# Mutating a minibinder against a Nocardia WXG100 protein

The target is a WXG100 family type VII secretion target from Nocardia.

Target sequence: MSDEVREFKVNLAQLEDLTARIRGFKEFASGYLAELDNKANALGSMWTGQAAAAYIEAHREWAVGAADVQDGLQAVQDATVRARESYSGAVTTNLRMLGR

Starting binder sequence: EEEEEEIEEEEELEILREKLEVLAKRVERLKKIAKLFEELAKKTDGPAGAILKILRKKLKKLERLIKRFLREIFDDD

Predicted structure:
Amino acid sequence: MSDEVREFKVNLAQLEDLTARIRGFKEFASGYLAELDNKANALGSMWTGQAAAAYIEAHREWAVGAADVQDGLQAVQDATVRARESYSGAVTTNLRMLGR
Amino acid sequence: EEEEEEIEEEEELEILREKLEVLAKRVERLKKIAKLFEELAKKTDGPAGAILKILRKKLKKLERLIKRFLREIFDDD
Repeated sequence: MSDEVREFKVNLAQLEDLTARIRGFKEFASGYLAELDNKANALGSMWTGQAAAAYIEAHREWAVGAADVQDGLQAVQDATVRARESYSGAVTTNLRMLGR
Repeated sequence: EEEEEEIEEEEELEILREKLEVLAKRVERLKKIAKLFEELAKKTDGPAGAILKILRKKLKKLERLIKRFLREIFDDD
């Protein structure tokens, strides 16, 4: 098993399955992130003094990291849909060229 | 033309691969955040400390779930 470069081989059936799996996982992960954000925001009101400064830093890192992961999940979903649409278009075009 | 469509398909798959790699890198950053919550939890008593422990645990679980999901996509036979 190699970790240097991952070869990504996909056919249309795998891409259809991947699209559904990514959509479902993104919905789950987005909800999970929202719940974590609610708890992190609730924490923000519980601090005073020097502890507040330490939490502000940690909360900032959370906000950046959560947004990055959310954006990453959305980007993966968008790219999967586009790849599937491209494959679907190619199949339809081939049928028109072959059939009458 | 069919060759042009195949090139577009390969380009879209490469974009998808790039986005998956970016997501994997962003997930690794969750380790830093989990560490920050853990360190704060060690210094914090009461309800805030309890919530920090929950956040750290849930964040580590999320990291593991995303990593597992990505591995299943790359290792799908």

Every structure and effect here comes from computational prediction, not measurement.

## L16I+R26A+L52D

Does L16I+R26A+L52D make the binder–target association less stable? Yes, predicted association becomes far less stable, with no reliable placement of the mutant. In the parent, meaning the best design so far, Leu52 nestles against target Leu43, Trp47 and Tyr55, a hydrophobic patch that probably suits charged aspartate poorly. Alanine also cannot reproduce binder Arg26's hydrogen bond to the backbone of target Asp68.

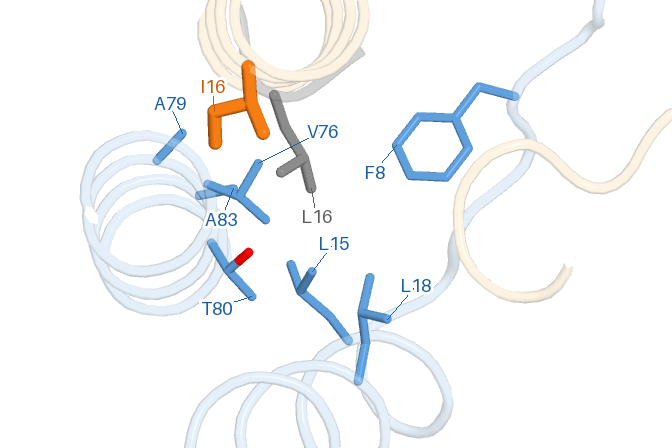
L16I overlaid on the parent's pose near target Phe8, Ala79 and Thr80, with the old side chain gray, the new orange and target residues blue. Dashes in these pictures mark polar contacts in a single prediction; the text goes by what most predictions agree on, which may be fewer bonds.

## R26E+L40G+L62Q

Would you expect R26E+L40G+L62Q to destabilise the complex? Yes, it is likely destabilised severely, and no dependable pose emerges. The parent's Leu40 rests on target Ala54 and Tyr55, and its Leu62 on target Tyr32 and Leu33. Glycine and polar glutamine probably sacrifice that packing, while glutamate may repel target Asp68.

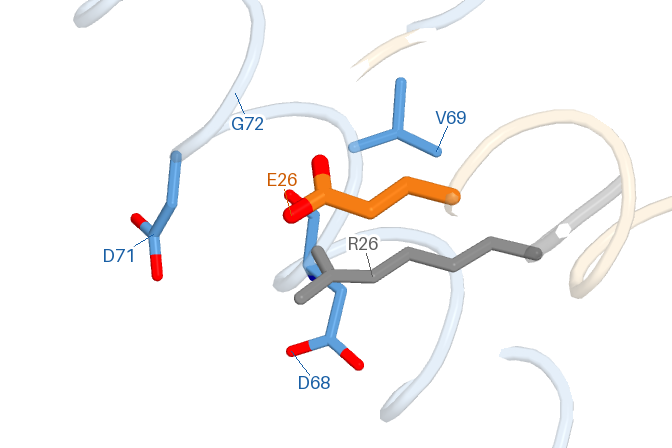
R26E beside target Asp68 and Asp71.

## E8S+L16F+L55R

Does E8S+L16F+L55R leave binding intact? No, it greatly impairs predicted binding, although binder Phe16 reaches further, to target Leu18 and Ile22. Binder Arg55 hydrogen-bonds to the backbone of target Leu36 but loses leucine's contact with target Lys39. Nearby packing on target Leu43 and Met46 also thins, which may outweigh the gains.

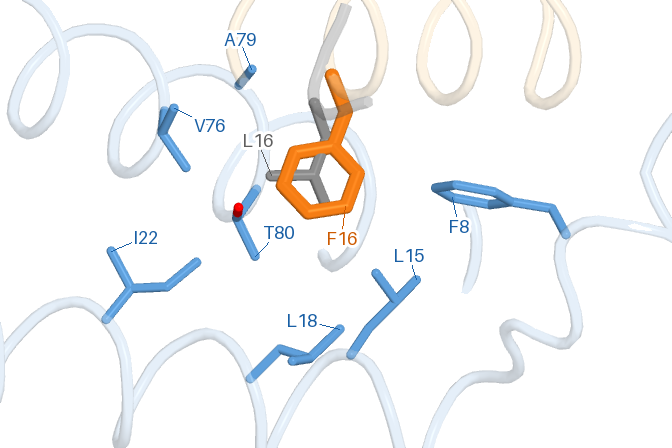
L16F among target Phe8, Leu18, Ile22 and Val76.

## E4M+T44S+F74L

Does E4M+T44S+F74L make association less stable? No, it is predicted to become more stable, and this mutant becomes the parent. Binder Ser44 touches target Trp47 as threonine did, while positions 4 and 74 still make no lasting contact. The benefit may be indirect: binder Leu23 gains target Val69 and binder Leu40 gains target Trp47, though binder Leu13 leaves target Val10.

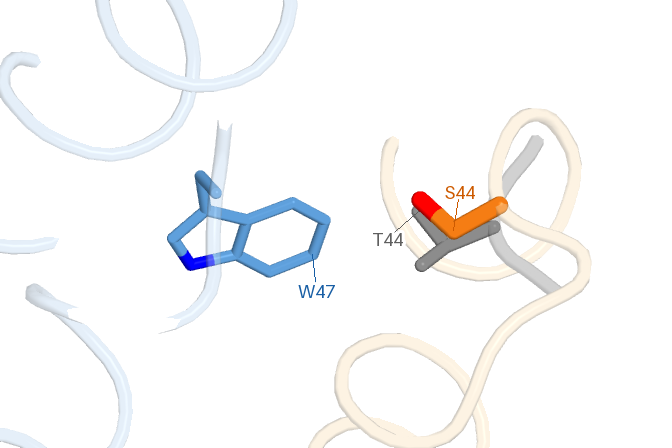
T44S beside target Trp47.

## E12V+R29Y+L55V

Would you expect E12V+R29Y+L55V to destabilise the complex? Yes, a large loss is predicted, and the pose becomes uncertain. The mutations remove the charges pairing binder Glu12 with target Arg82 and binder Arg29 with target Asp68. Valine may also be too short to replace binder Leu55 against target Lys39 and Ala40.

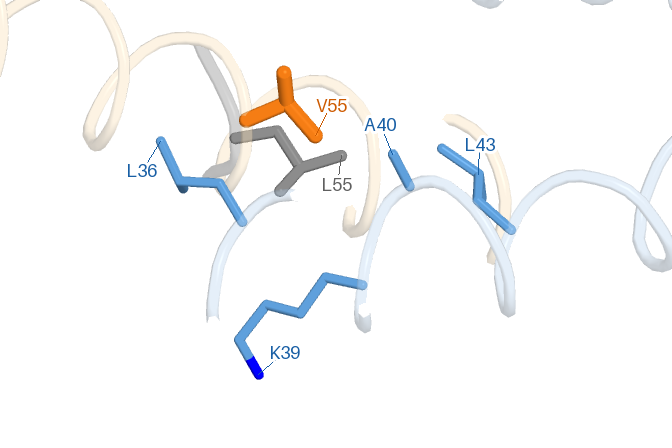
L55V overlaid on the parent's pose near target Lys39 and Ala40.

## E5S+L20K+L62F

Does E5S+L20K+L62F leave binding intact? No, it impairs modelled binding. Binder Phe62 keeps leucine's partners and adds target Ala29 and Val69. Binder Lys20, however, only grazes target Val76, where leucine packed, suggesting that a charged side chain suits this nonpolar spot poorly.

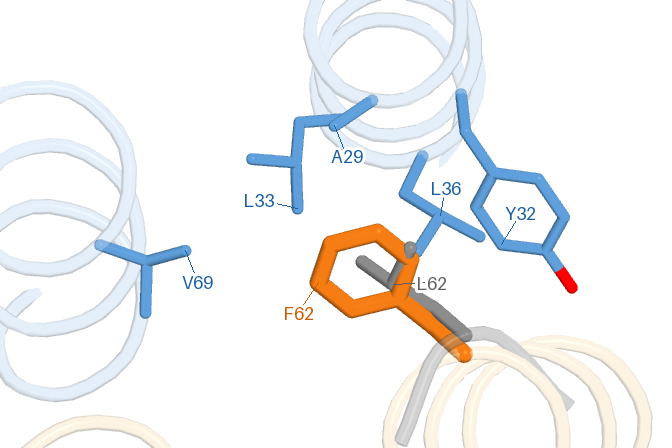
L62F among target Ala29, Tyr32, Leu33 and Val69.

## E5H+L20V+E72D

Does E5H+L20V+E72D make association less stable? No, computed stability is about the same, and the parent stays. Binder Val20 still meets target Val76, so a smaller hydrophobic residue seems sufficient. The replaced binder glutamates had only marginal contacts to lose.

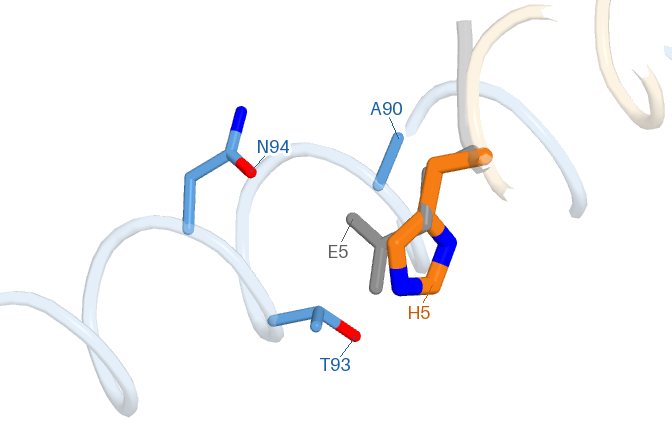
E5H near target Ala90 and Thr93.

## L16V+I33L+L40V

Would you expect L16V+I33L+L40V to destabilise the complex? Yes, it is likely destabilised. Binder Leu33 retains target Glu61 and Trp62, but binder Val16 loses target Thr80, and binder Val40 trades target Trp47 for Ala58. The binder shifts and its Arg29 parts from target Asp68, so side-chain reach may matter alongside hydrophobicity.

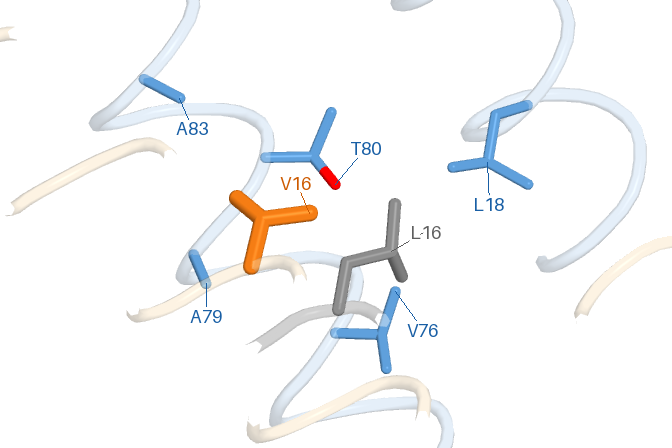
L16V near target Ala79 and Thr80.

## L16Q+A48M+L55Y

Does L16Q+A48M+L55Y leave binding intact? No, predicted binding falls sharply, and the mutant cannot be placed with confidence. Glutamine brings polarity where binder Leu16 lay against target Ala79 and Thr80. Methionine may crowd target Met46 and Trp47, the partners of the binder's small Ala48, and tyrosine may likewise be too bulky at 55.

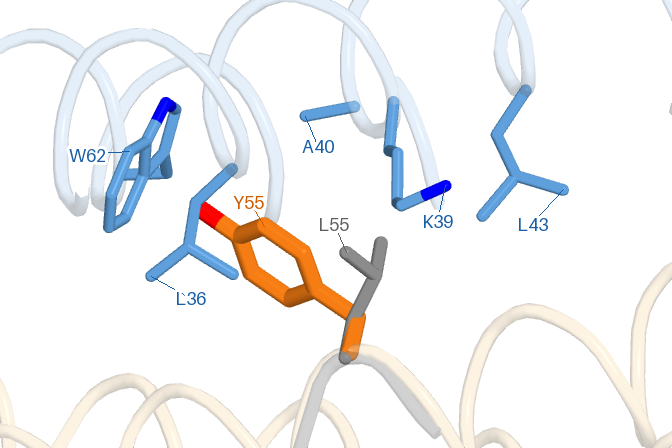
L55Y overlaid on the parent's pose near target Leu36, Lys39 and Ala40.

## F37M+P47I+I66L

Does F37M+P47I+I66L make association less stable? Yes, much less stable in the prediction. Binder Met37 adds target Tyr55, His59 and Trp62, but binder Leu66 gives up target Phe25. The pose moves and binder Ala48 and Ile51 leave target Met46, so the additions may come at the expense of overall fit.

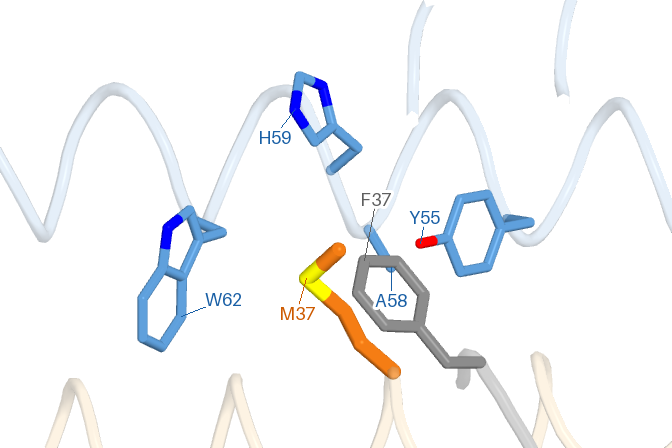
F37M among target Tyr55, Ala58, His59 and Trp62.

## E9D+E12Y+F37L

Would you expect E9D+E12Y+F37L to destabilise the complex? Yes, it is likely destabilised greatly. The shorter binder Asp9 loses target Tyr87, and neutral binder Tyr12 cannot keep the salt bridge to target Arg82. Binder Leu37 touches more of the target than phenylalanine did, but the repositioned binder also loses its bridge from Arg29 to target Asp68.

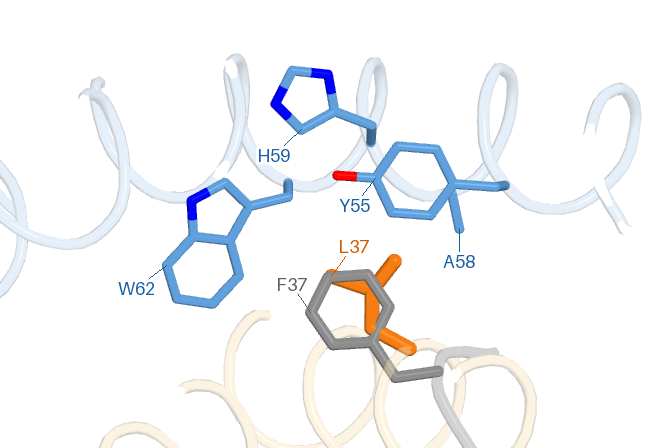
F37L among target Tyr55, Ala58, His59 and Trp62.

## V27L+S44T+F69W

Does V27L+S44T+F69W leave binding intact? No, computed binding is badly impaired. Binder Trp69 keeps target Ile22 and Phe25 but loses Arg21, perhaps because its larger ring fits differently. Binder positions 40 and 44 both lose target Trp47, although threonine at 44 touched it in the starting design.

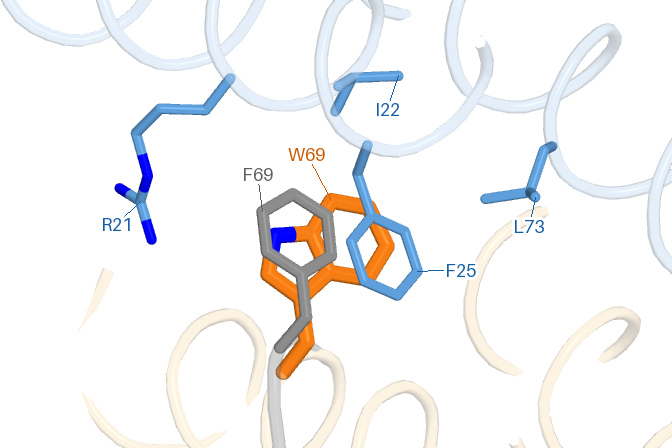
F69W near target Arg21, Ile22 and Phe25.

## I33L+F37V+L55K

Does I33L+F37V+L55K make association less stable? Yes, modelled stability drops steeply. Binder Val37 no longer reaches target Ala58, and binder Lys55 abandons target Lys39 and Ala40 for a hydrogen bond to target His59 in an altered pose. Repulsion between the lysines may contribute.

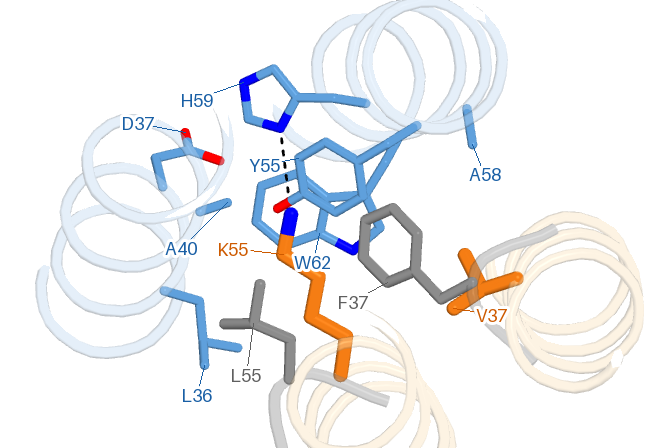
L55K and F37V with target Ala40, Ala58 and His59.

## E8Q+E12D+L23F

Would you expect E8Q+E12D+L23F to destabilise the complex? Yes, strong destabilisation is predicted. Binder Asp12 keeps the bridge to target Arg82 and adds a hydrogen bond to target Ser86. Binder Phe23 loses target Val76, perhaps fitting less neatly than leucine, and binder Leu40 loses target Trp47. These changes do not fully explain so large a drop.

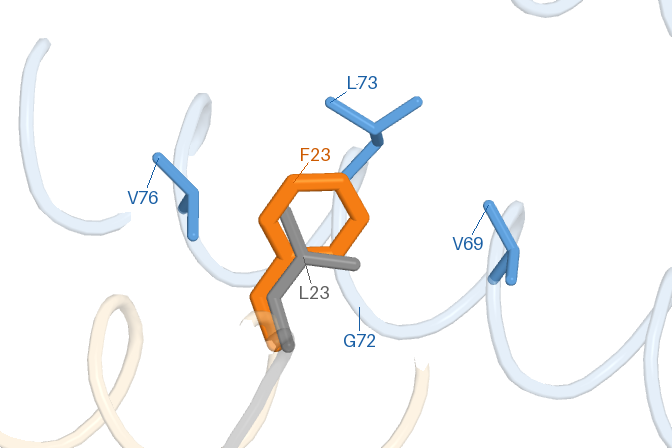
L23F among target Val69, Gly72, Leu73 and Val76.

## I33N+I66V+F69W

Does I33N+I66V+F69W leave binding intact? No, it is expected to weaken binding drastically. Polar binder Asn33 only brushes target Trp62, where isoleucine packed. The pose changes, and binder positions 66 and 69 both leave target Phe25, suggesting that covering these aromatic rings matters.

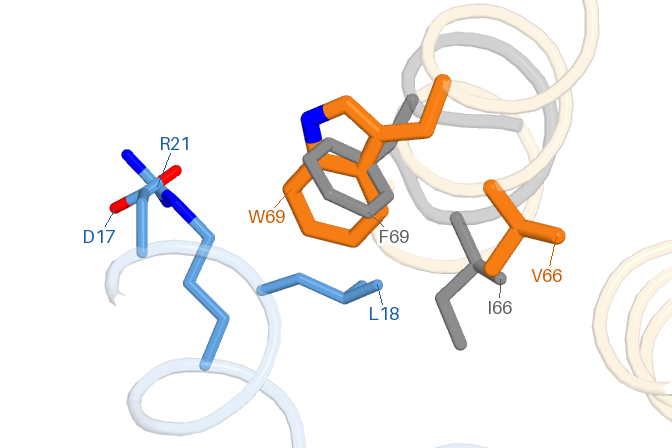
F69W and I66V near target Leu18 and Arg21, with the parent overlaid on the mutant's pose.

## E1S+E8D+L59I

Does E1S+E8D+L59I make association less stable? No, predicted association becomes more stable, making this the new parent. Binder Ile59 meets target Trp62 as leucine did, while binder Ser1 and Asp8 contribute little or no contact. Elsewhere, binder Leu52 regains target Tyr55 and binder Asp76 regains its salt bridge to target Arg21. A subtle adjustment of fit is plausible, but no single mutation can be credited.

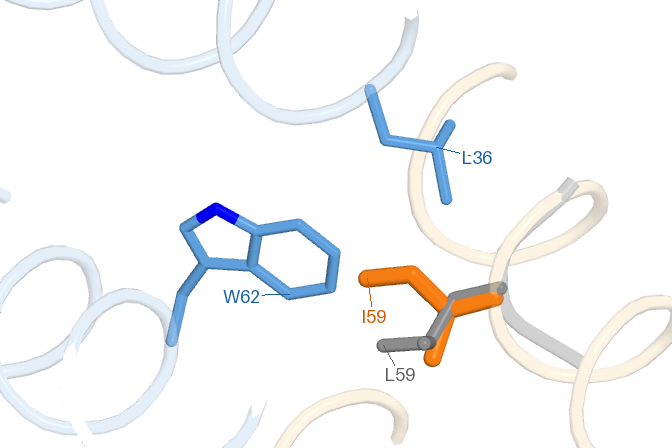
L59I near target Leu36 and Trp62.

## K58R+L62F+I66L

Would you expect K58R+L62F+I66L to destabilise the complex? Yes, it is likely far less stable. Binder Arg58 gains a salt bridge to target Glu35 but approaches the positive target Lys39. Binder Phe62 again adds target Ala29 and Val69, and binder Leu66 keeps target Phe25. Repulsion or crowding is possible, but the contacts offer no clear explanation.

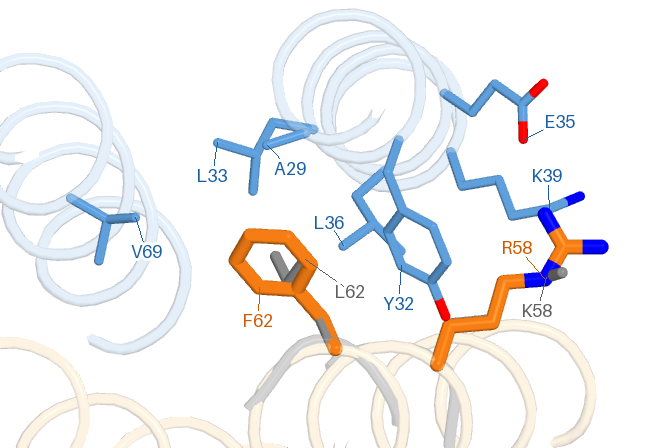
L62F and K58R near target Tyr32, Glu35 and Lys39.

## What this target wants from a binder

The best design carries E1S+E4M+E8D+T44S+L59I+F74L and is predicted to bind far better than the start, with a confidently modelled interface.

Final binder sequence: SEEMEEIDEEEELEILREKLEVLAKRVERLKKIAKLFEELAKKSDGPAGAILKILRKKIKKLERLIKRFLREILDDD

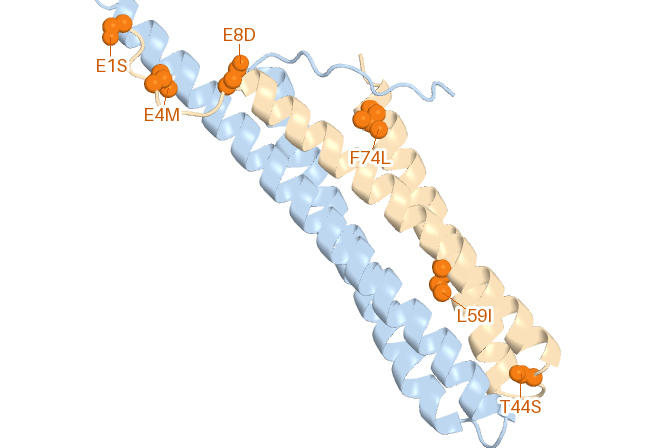
The final complex, with the target pale blue, the binder pale orange and side chains that differ from the start as orange spheres.

The predictions favor two helices presenting closely fitted hydrophobic side chains. On the first, binder Leu16, Leu20 and Leu23 surround target Val76, with valine apparently tolerated at 20, while binder Ile33, Phe37 and Leu40 cover target Trp62, Tyr55 and Trp47. On the second, they favor small Ala48, leucines at 52, 55 and 62, and isoleucine at 59, with binder Ile66 and Phe69 against target Phe25.

Complementary charges complete the interface: binder Glu12 with target Arg82, binder Arg29 with target Glu61 and Asp68, and binder Asp76 with target Arg21.

Because mutations come in groups, each positional preference is an inference. Overall, the predictions argue against polar residues in the hydrophobic face, larger aromatic residues at binder positions 16, 23, 62 and 69, and removal of salt bridges. Both predicted gains combine conservative interface mutations with changes at positions that make little target contact.